# Reading a Nanobody Interface on an XRE Family Regulator

How does a small protein grip a surface that offers almost every kind of chemistry at once? This site mixes positive arginines and a histidine with a glutamate, small polar serines and asparagines, and a few greasy or aromatic side chains. A binder has to match charge with opposite charge, satisfy the polar groups, and still find something to pack against.

The target is an XRE family transcriptional regulator from Muribaculaceae, and the binder is a nanobody. Structures and binding changes alike are a computational model's forecasts, not laboratory observations.

Target sequence: MDICDRINAIIQHENMNVSSFARHIGVGDQTVRGVVVMRRNKPGYDFLLKVVRAFDWLDTDWLITGEGNMVRSLKQQPDAAPVTDQVDALLTIIREKDERIEQLIRENTLLRHNP

Starting nanobody: QVQLQESGGGLVQPGGSLRLSCAASGSFSDSNDMGWYRQVPGKERELVATITSSGSTNFADSARGRFTISRGNAKNTVYLQMNNLKPEDTAVYYCWSHDKDSNDDDTWGQGTQVTVSS

Predicted starting complex, target first:
């Protein structure tokens, strides 16, 4: 499995096609086709950087070397289970609700002042 | 067929913030990738931010660290929070969507103007 095959594996993992992959990583369709369909060119640094930045679950070592797993380990990847989001996500929700409550309280005060 | 409606554009001073919203309607699939491109007159549309149906995000270098992108719980809405806006961010911002399960055609909104001027 060469690097072009590994890029195809990413595309298949996201259930994308050439067009959607190109749109998501910010390159032209022909650039993607040249790498994964025609296989005339190995991807350069700029291409690989855009791929790594576009998929936060992607293990960079696997992409470059082919060793290990395509999806990075649980400690380094985004939480794949929405219900098991980290404490930070829960704290964000709590803060947003607290701010909304304060806003509603302020709005109620204004309504009583301006009936 | 899918229709996209942008909102939230407008005039803002440098350093200010705007939040763009895009709502998809019609024959919309939960499998859509969505995002934002922008266009300055005389130039091609360029990537601003994208978010996949699985939640992966990407940003143009000029947007990274200043903009965030998120989806609503129903996944038919995408938001772009733009902070620390600069005059070079002035453009028409287009919502974009790609349905992985249909004809693979990209869908674009009509665009919303964002103007950053002192």
């Amino acid at each position: 499995m060469d690097i072009c095959d590994r890029i195809n594996a990413i595309i298949q993992h996201e259930n994308m096609n050439v067009s959607s992959f190109a749109r998501h990583i910010g390159v032209g369709d022909q650039t993607v086709r040249g790498v994964v369909v025609m296989r005339r060119n190995k991807p350069g640094y700029d291409f690989l950087l855009k791929v790594v930045r576009a998929f936060d679950w992607l293990d960079t070592d696997w992409l470059i070397t082919g060793e290990g797993n395509m999806v990075r380990s649980l400690k380094q990847q985004p939480d794949a289970a929405p219900v098991t989001d980290q404490v930070d996500a829960l704290l964000t929700i709590i803060r947003e609700k607290d701010e909304r409550i304060e806003q509603l309280i302020r709005e109620n005060t204004l309504l009583r002042h301006n009936p | 067929q899918v229709q996209l409606q942008e909102s939230g554009g407008g005039l803002v001073q440098p350093g200010g913030s705007l939040r763009l919203s895009c709502a998809a309607s019609g024959s919309f699939s939960d499998s859509n990738d969505m995002g934002w491109y922008r266009q300055v007159p005389g130039k091609e549309r360029e990537l601003v931010a994208t978010i996949t149906s699985s939640g992966s995000t990407n940003f143009a270098d000029s947007a990274r660290g200043r903009f965030t992108i998120s989806r609503g719980n129903a996944k038919n809405t995408v938001y772009l929070q733009m902070n620390n806006l600069k005059p070079e961010d002035t453009a028409v911002y287009y919502c974009w969507s790609h349905d992985k399960d249909s004809n693979d055609d990209d869908t674009w909104g009509q665009g919303t103007q964002v103007t950053v001027s002192s």

Residues are numbered sequentially along each chain, not by an antibody scheme. On the target, the site includes E14, N15, M16, N17, S19, S20, R23, H24, R53, A54, F55 and W57. In the starting model, the binder's D106 and D61 form salt bridges with the target's R23 and R53, while its T50 and N58 hydrogen-bond to H24. This design is the first incumbent; each variant below is compared with the incumbent of its moment.

## The edge of CDR2 and the reach of CDR3

What does one extra methyl group do in CDR2, in the swap S56T? Very little: predicted affinity is essentially unchanged, and the incumbent stays. The binder's S56 only grazes the target around E14, H24 and F55, whereas T56 packs against F55. The added methyl probably offers too small a surface to matter.

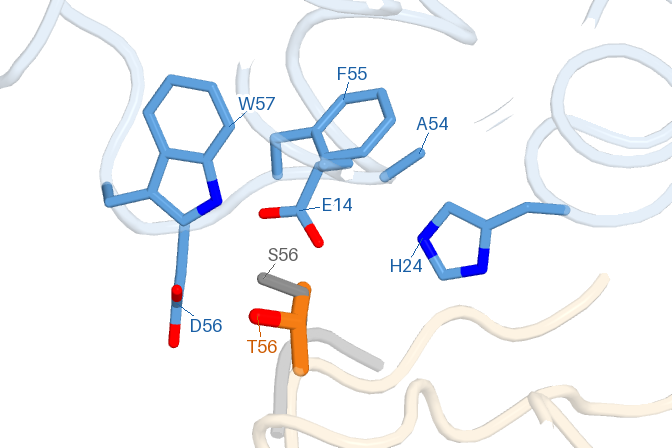
Close-up of S56T, with the old side chain in gray, the new one in orange and the target's residues, including E14, F55 and W57, in blue. Each close-up shows one of several predicted models, with close polar atoms joined by dashes; only those that persist from model to model count as bonds in the text.

Next come two swaps in CDR3, K100H + D105N. Does trading a long, charged lysine for a histidine help, with a nearby acid neutralized too? This variant comes out ahead in the prediction and becomes the incumbent. The binder's K100 hydrogen-bonds to the backbone of the target's E14 and packs on N15; H100 instead hydrogen-bonds to the backbone of N15 and packs on M16. Histidine's flat ring may suit the methionine better. Position 105 has no steady target contact either way, but the two swaps arrive together, so the credit stays shared.

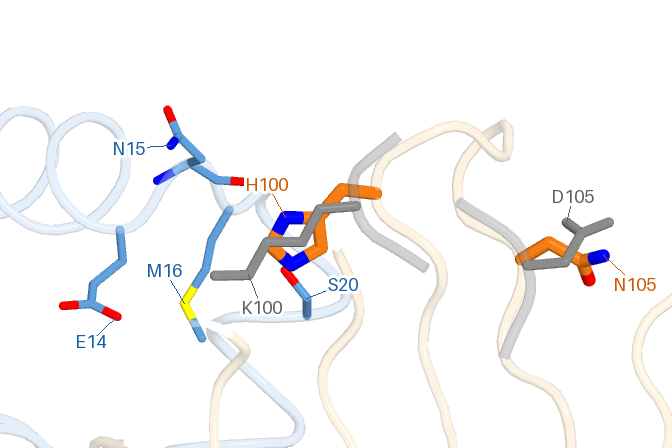
Close-up of K100H + D105N, with the target's E14, N15, M16 and S20.

Now consider I51L + D106H, one swap in CDR2 and one near the end of CDR3. Can the interface absorb both? Predicted affinity decreases sharply, and the incumbent stays. The binder's I51 only brushes the target's H24, but D106 has a salt bridge with R23. With both swaps in place, the model finds no dependable placement for the nanobody. Losing the negative charge opposite R23 is a likely contributor, though this pair cannot prove it.

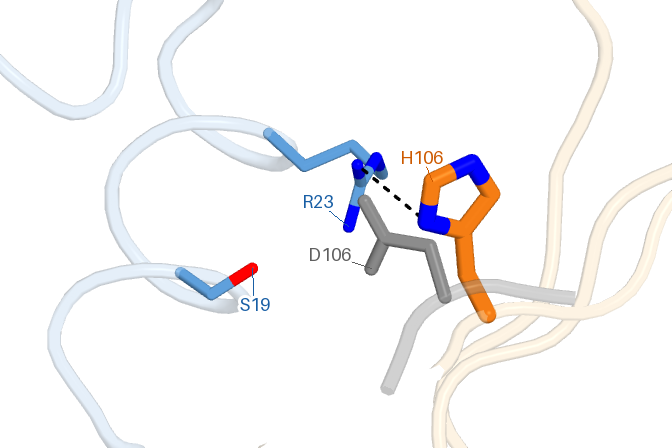
Close-up of D106H, with the target's S19 and R23.

Could an acid work from a different CDR3 position? H98D + D106H puts an aspartate at 98 and a histidine at 106. The variant is expected to reduce affinity greatly, so it is not carried forward. D98 does form a salt bridge with the target's R23, while H106 has no steady contact. But H98's hydrogen bond to N17 and packing on S20 disappear, and the binder's Y37, L47 and T50 lose contacts with R23, G26 and H24. The relocated charge apparently doesn't make up for those losses.

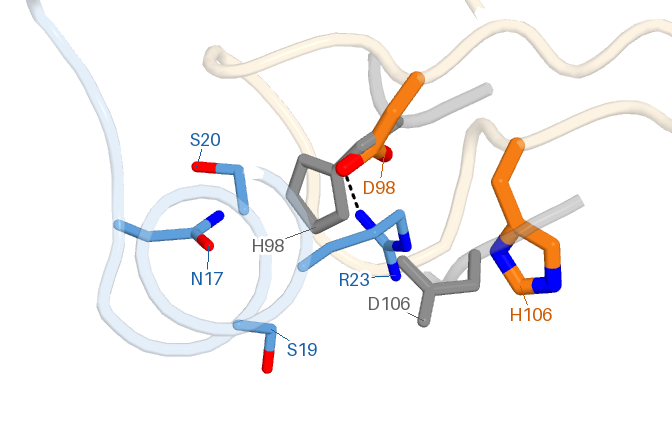
Close-up of H98D + D106H, with the target's N17, S19, S20 and R23.

## The center of CDR2 and its CDR3 neighbors

Is T50, in CDR2, valued for its shape or its polarity? T50I keeps a branched side chain but removes the hydroxyl. It comes out far behind in the prediction, and the incumbent remains. The binder's T50 hydrogen-bonds to both the backbone and the side chain of the target's H24, and packs on it as well. Isoleucine's side chain cannot make hydrogen bonds, which may be why the model no longer places the binder reliably.

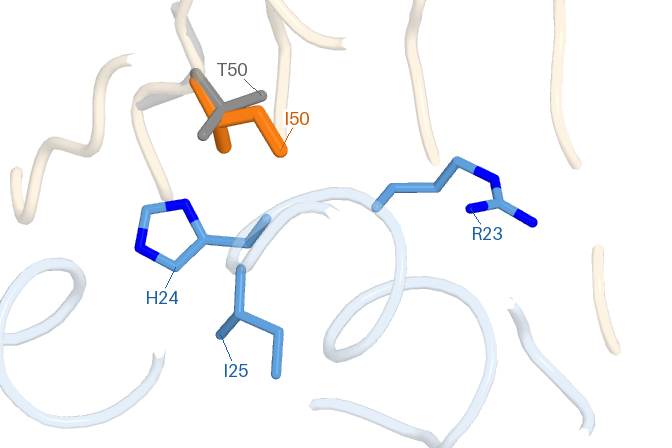
Close-up of T50I laid onto the earlier design's pose, with the target's R23, H24 and I25.

What if CDR2 gains a positive charge while CDR3 gains a larger aromatic ring, as in S56K + H98Y? Predicted affinity falls steeply, and the incumbent stands. K56 wins a salt bridge with the target's E14, but S56's packing on F55 and hydrogen bond to W57 are gone. Y98 keeps the contacts H98 had, to N17 and S20. Elsewhere, the binder's T52 loses its packing on M16 and S54 its hydrogen bond to E14. One new charge pair may simply not repay the disturbance around it; which swap does more harm is unresolved.

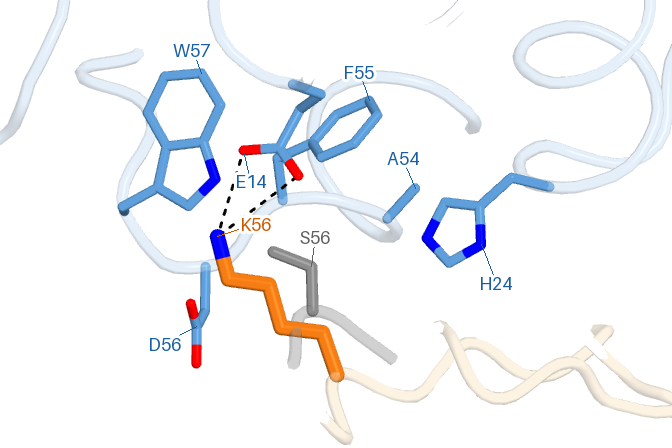
Close-up of S56K, with the target's E14, H24, A54, F55, D56 and W57.

Would two new acids fare any better? T52E + H100D places one in CDR2 and one in CDR3. This variant is expected to reduce affinity by a wide margin, and it is dropped. In the incumbent, the binder's T52 hydrogen-bonds to the target's E14 and packs on M16 and H24, while H100 contacts N15 and M16. No trustworthy pose survives the double swap. Bringing negative charge toward E14 is a plausible cause, since like charges repel.

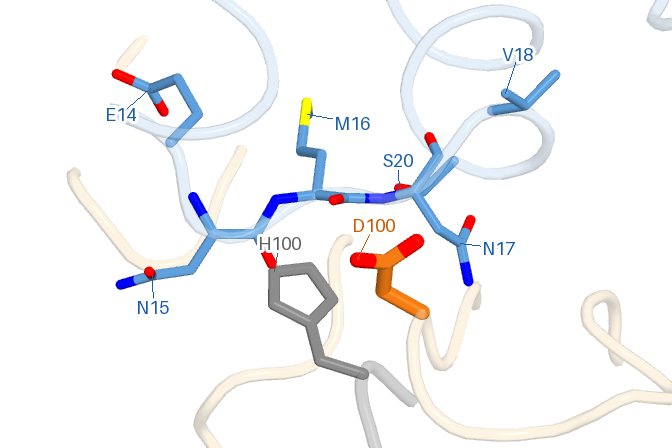
Close-up of H100D laid onto the earlier design's pose, with the target's E14, N15, M16, N17, V18 and S20.

Two larger rings come next, T50H + H100Y. Can the loops make room for them? In the prediction the variant lands far behind, and the incumbent is kept. T50's contacts with the target's H24 and H100's with N15 and M16 can no longer be read from a reliable pose. Histidine can still hydrogen-bond, so at position 50 its greater size may be the trouble, but tyrosine at 100 could equally be to blame.

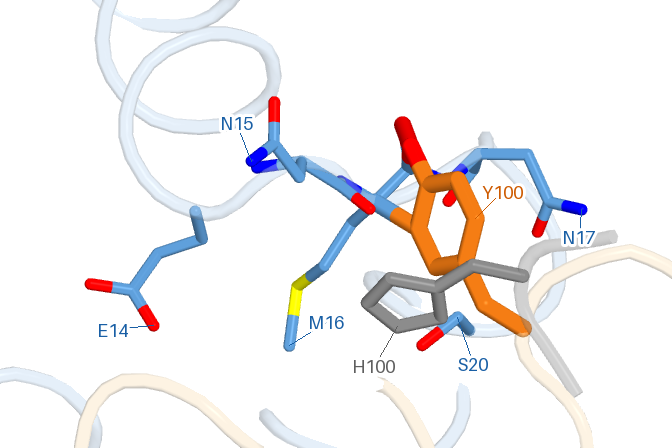
Close-up of H100Y, with the target's E14, N15, M16, N17 and S20.

## Polar contacts on either side of S20

What happens when asparagine enters both loops, as T52N in CDR2 and H98N in CDR3? Predicted affinity increases, and this variant becomes the incumbent. Both new residues keep the partners of the old: N52 contacts the target's E14, M16 and H24, and N98 contacts N17 and S20. The visible gain is elsewhere, where the binder's D33, in CDR1, now hydrogen-bonds to and packs on S20. That extra polar contact may help, but nothing yet separates the two swaps.

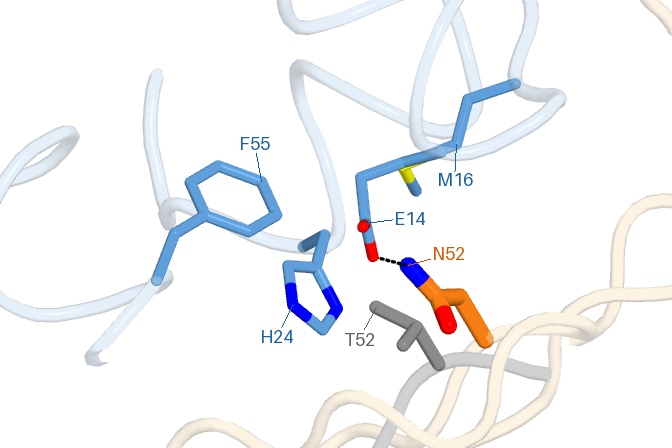
Close-up of T52N, with the target's E14, M16, H24 and F55.

D106H now appears by itself. Is the histidine harmful without a partner swap? Yes: predicted affinity decreases sharply, and the incumbent stays. The binder's H106 keeps a hydrogen bond to the target's S19 and still packs on R23, but the salt bridge with R23 is gone. Losing that opposite charge is the simplest explanation.

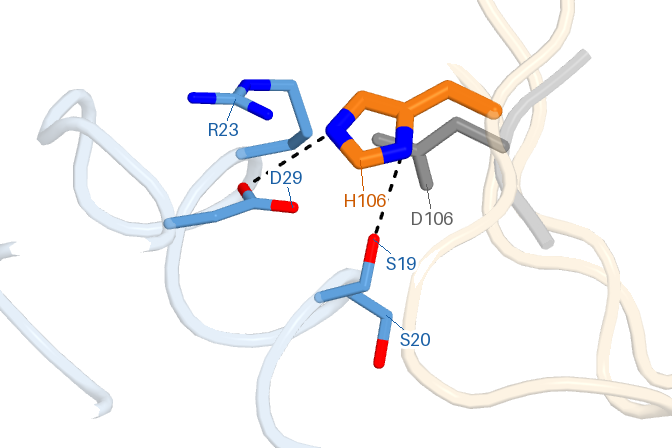
Close-up of D106H, with the target's S19, S20, R23 and D29.

How much does the hydroxyl of S54, in CDR2, contribute? S54A removes it, and the prediction barely moves, so the incumbent is retained. The binder's serine hydrogen-bonds to the backbone of the target's E14 and packs on that residue; alanine keeps only the packing. This hydrogen bond seems to add little.

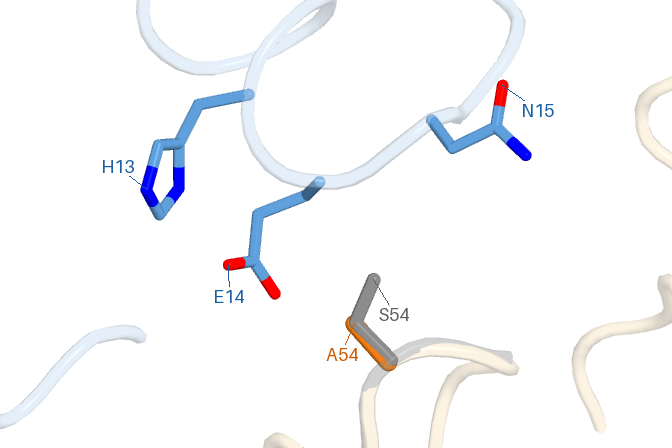
Close-up of S54A, with the target's H13, E14 and N15.

If histidine fails at 106, what about a side chain with almost nothing to offer, D106A? The variant comes out behind in the prediction, though less severely than D106H, and the incumbent stays. A106 still packs on the target's R23, but the salt bridge and the hydrogen bond to S19 are lost. The binder's D104 begins packing on S19, evidently without making up the difference. Again the missing negative charge fits the result, although the contacts don't show why alanine fares better than histidine.

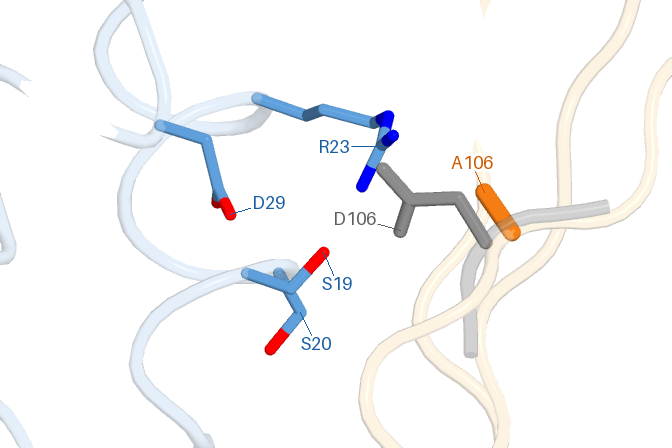
Close-up of D106A, with the target's S19, S20, R23 and D29.

## CDR1 alongside the other loops

Is a longer acid in CDR1 an improvement, when D33E is paired with D104N in CDR3? It is expected to reduce affinity strongly, and the incumbent holds. The binder's E33 swaps D33's hydrogen bond to the target's S20 for one to H24, and packs on both residues. N104 still packs on N17, and H100 even gains packing on M16. The contacts look respectable, so they don't explain the size of the drop.

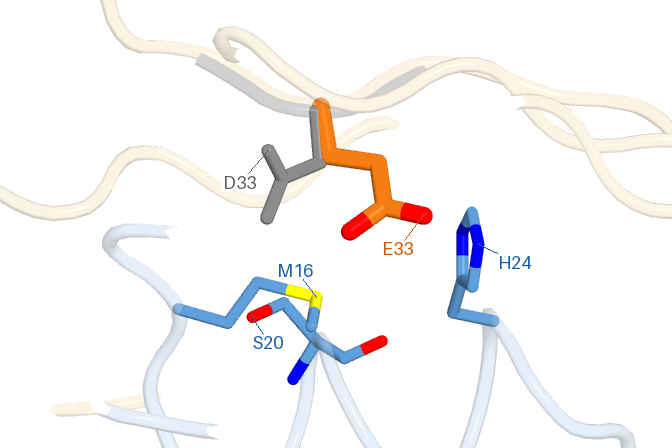
Close-up of D33E, with the target's M16, S20 and H24.

With N98 in place, which residue suits position 52 better? N52T restores the original threonine in CDR2. The variant comes out ahead and becomes the incumbent. T52 keeps its hydrogen bond to the target's E14 and its packing on H24 but gives up M16. The binder's S54 regains a hydrogen bond to E14's side chain, while S56 loses one to it. Gains and losses nearly balance, so the contacts don't account for the improvement. The result does suggest that H98N, rather than T52N, carried the earlier gain.

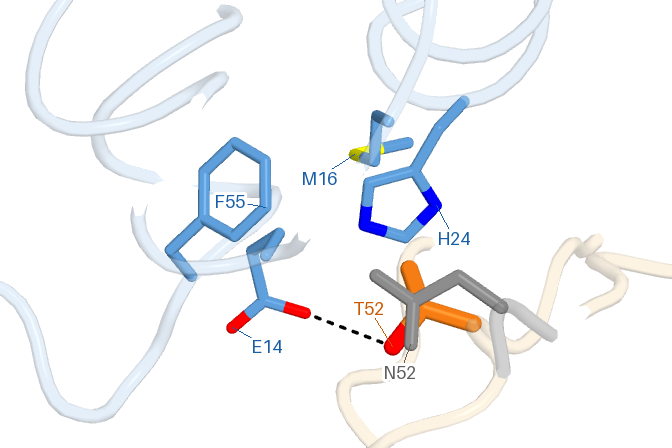
Close-up of N52T, with the target's E14, M16, H24 and F55.

Can greasier side chains replace polar ones in two loops, as in S56V + N98A? Predicted affinity decreases, and the incumbent stays. In CDR2, V56 packs on the target's F55 but drops S56's hydrogen bond to W57. In CDR3, A98 still packs on S20 but loses the hydrogen bond to N17. The backbone of the binder's S102 picks up a hydrogen bond to N17, while D33 loses its own to S20. Fewer polar side-chain contacts may explain the decline, but the pair leaves the blame undivided.

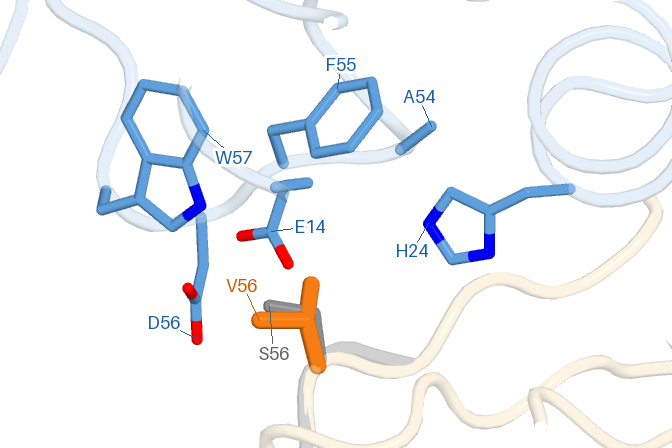
Close-up of S56V, with the old binder laid onto the new pose and the target's E14, H24, A54, F55, D56 and W57.

What about residues at the margin, S31A in CDR1 with D101E in CDR3? The model sees no meaningful difference, and the incumbent is kept. The binder's S31 and D101 merely graze the target's N15 and N17, and their replacements make no steady contact at all. With so little at stake, little changes.

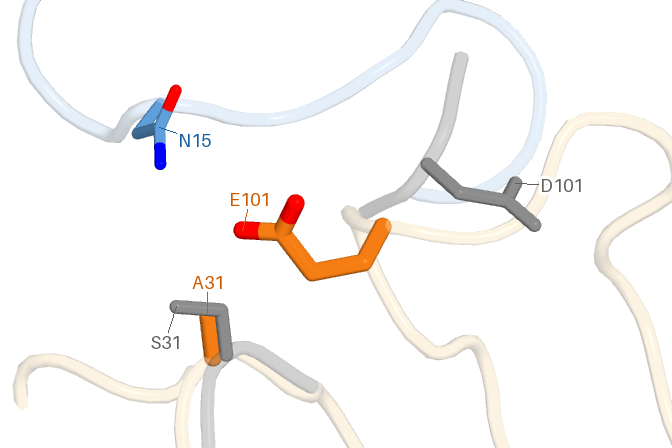
Close-up of S31A + D101E, with the target's N15.

## The far side of CDR2 and the middle of CDR3

Will a shorter polar side chain do at the end of CDR2, in N58S? Predicted affinity drops dramatically, and the incumbent remains. The binder's N58 hydrogen-bonds to the backbone of the target's H24 and packs on A54; with serine, the model settles on no dependable pose. Serine is still polar, so its shorter reach is the likelier problem.

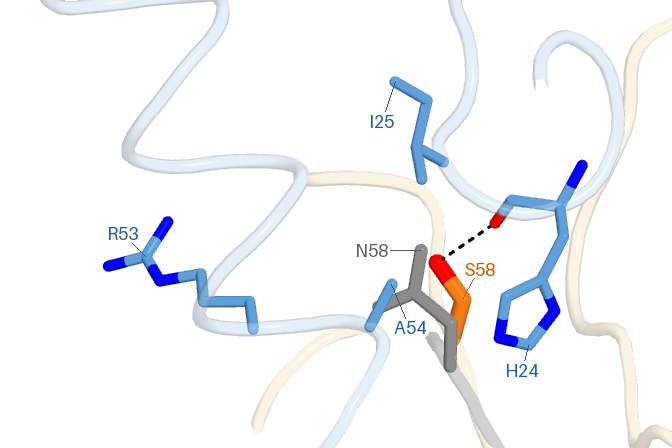
Close-up of N58S, with the target's H24, I25, R53 and A54.

And how does N98A, in CDR3, behave without a companion? It comes out far behind, so the incumbent stays. As before, A98 packs on the target's S20 but loses N17, the binder's S102 backbone bonds to N17, and D33 lets go of S20. Losing the asparagine's polar group is a reasonable explanation. Since alanine alone does at least as badly as it did beside S56V, the valine need not have caused that earlier decline.

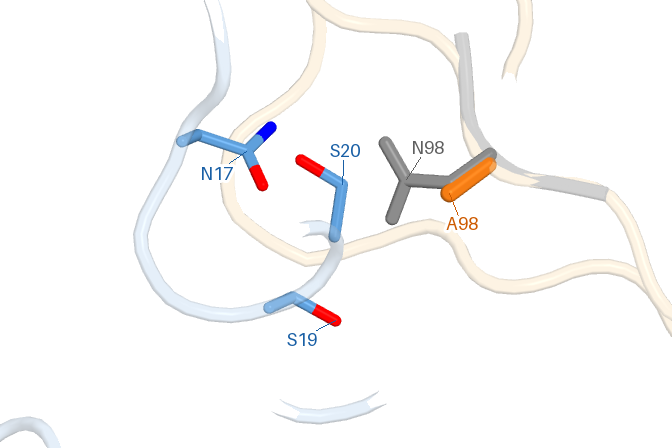
Close-up of N98A, with the target's N17, S19 and S20.

The best design overall is therefore the incumbent set by N52T. It differs from the starting nanobody by H98N, K100H and D105N, and its predicted affinity is far higher.

Final nanobody: QVQLQESGGGLVQPGGSLRLSCAASGSFSDSNDMGWYRQVPGKERELVATITSSGSTNFADSARGRFTISRGNAKNTVYLQMNNLKPEDTAVYYCWSNDHDSNDNDTWGQGTQVTVSS

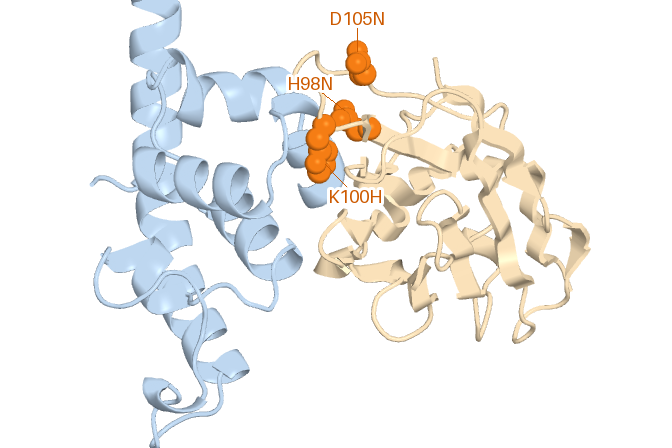
The whole final complex, with the target in pale blue, the binder in pale orange and the side chains that differ from the start as orange spheres.

## What this target wants from a binder

The predictions favor a polar grip with charges in particular places. Opposite the target's R23, position 106 calls for an acid: histidine and alanine both fall behind. Near H24, position 50 favors a small side chain that can hydrogen-bond, and position 58 favors asparagine over serine.

Position 98 favors asparagine, which reaches the target's N17 and S20. Alanine fails there alone; aspartate and tyrosine fail only in company, so their verdicts are less certain. At 52, threonine beats asparagine once N98 is present. Histidine at 100 belongs to a successful pair, but its own share is unknown, as is that of N105.

Positions 54 and 56 tolerate a small change, S54A or S56T, and 31 and 101 tolerate theirs together. The framework contacts, such as D61 with the target's R53 and Y37 with R23, were never varied, so their importance is only suggested by the model.

What should be avoided? Above all, removing the acid at 106, or the polar side chains at 50, 58 and 98. More tentatively, avoid adding acids near the target's E14, lengthening D33, or placing lysine at 56, since each was tried only alongside another swap. A new contact, even a salt bridge, is no guarantee of a better prediction if established ones are lost around it.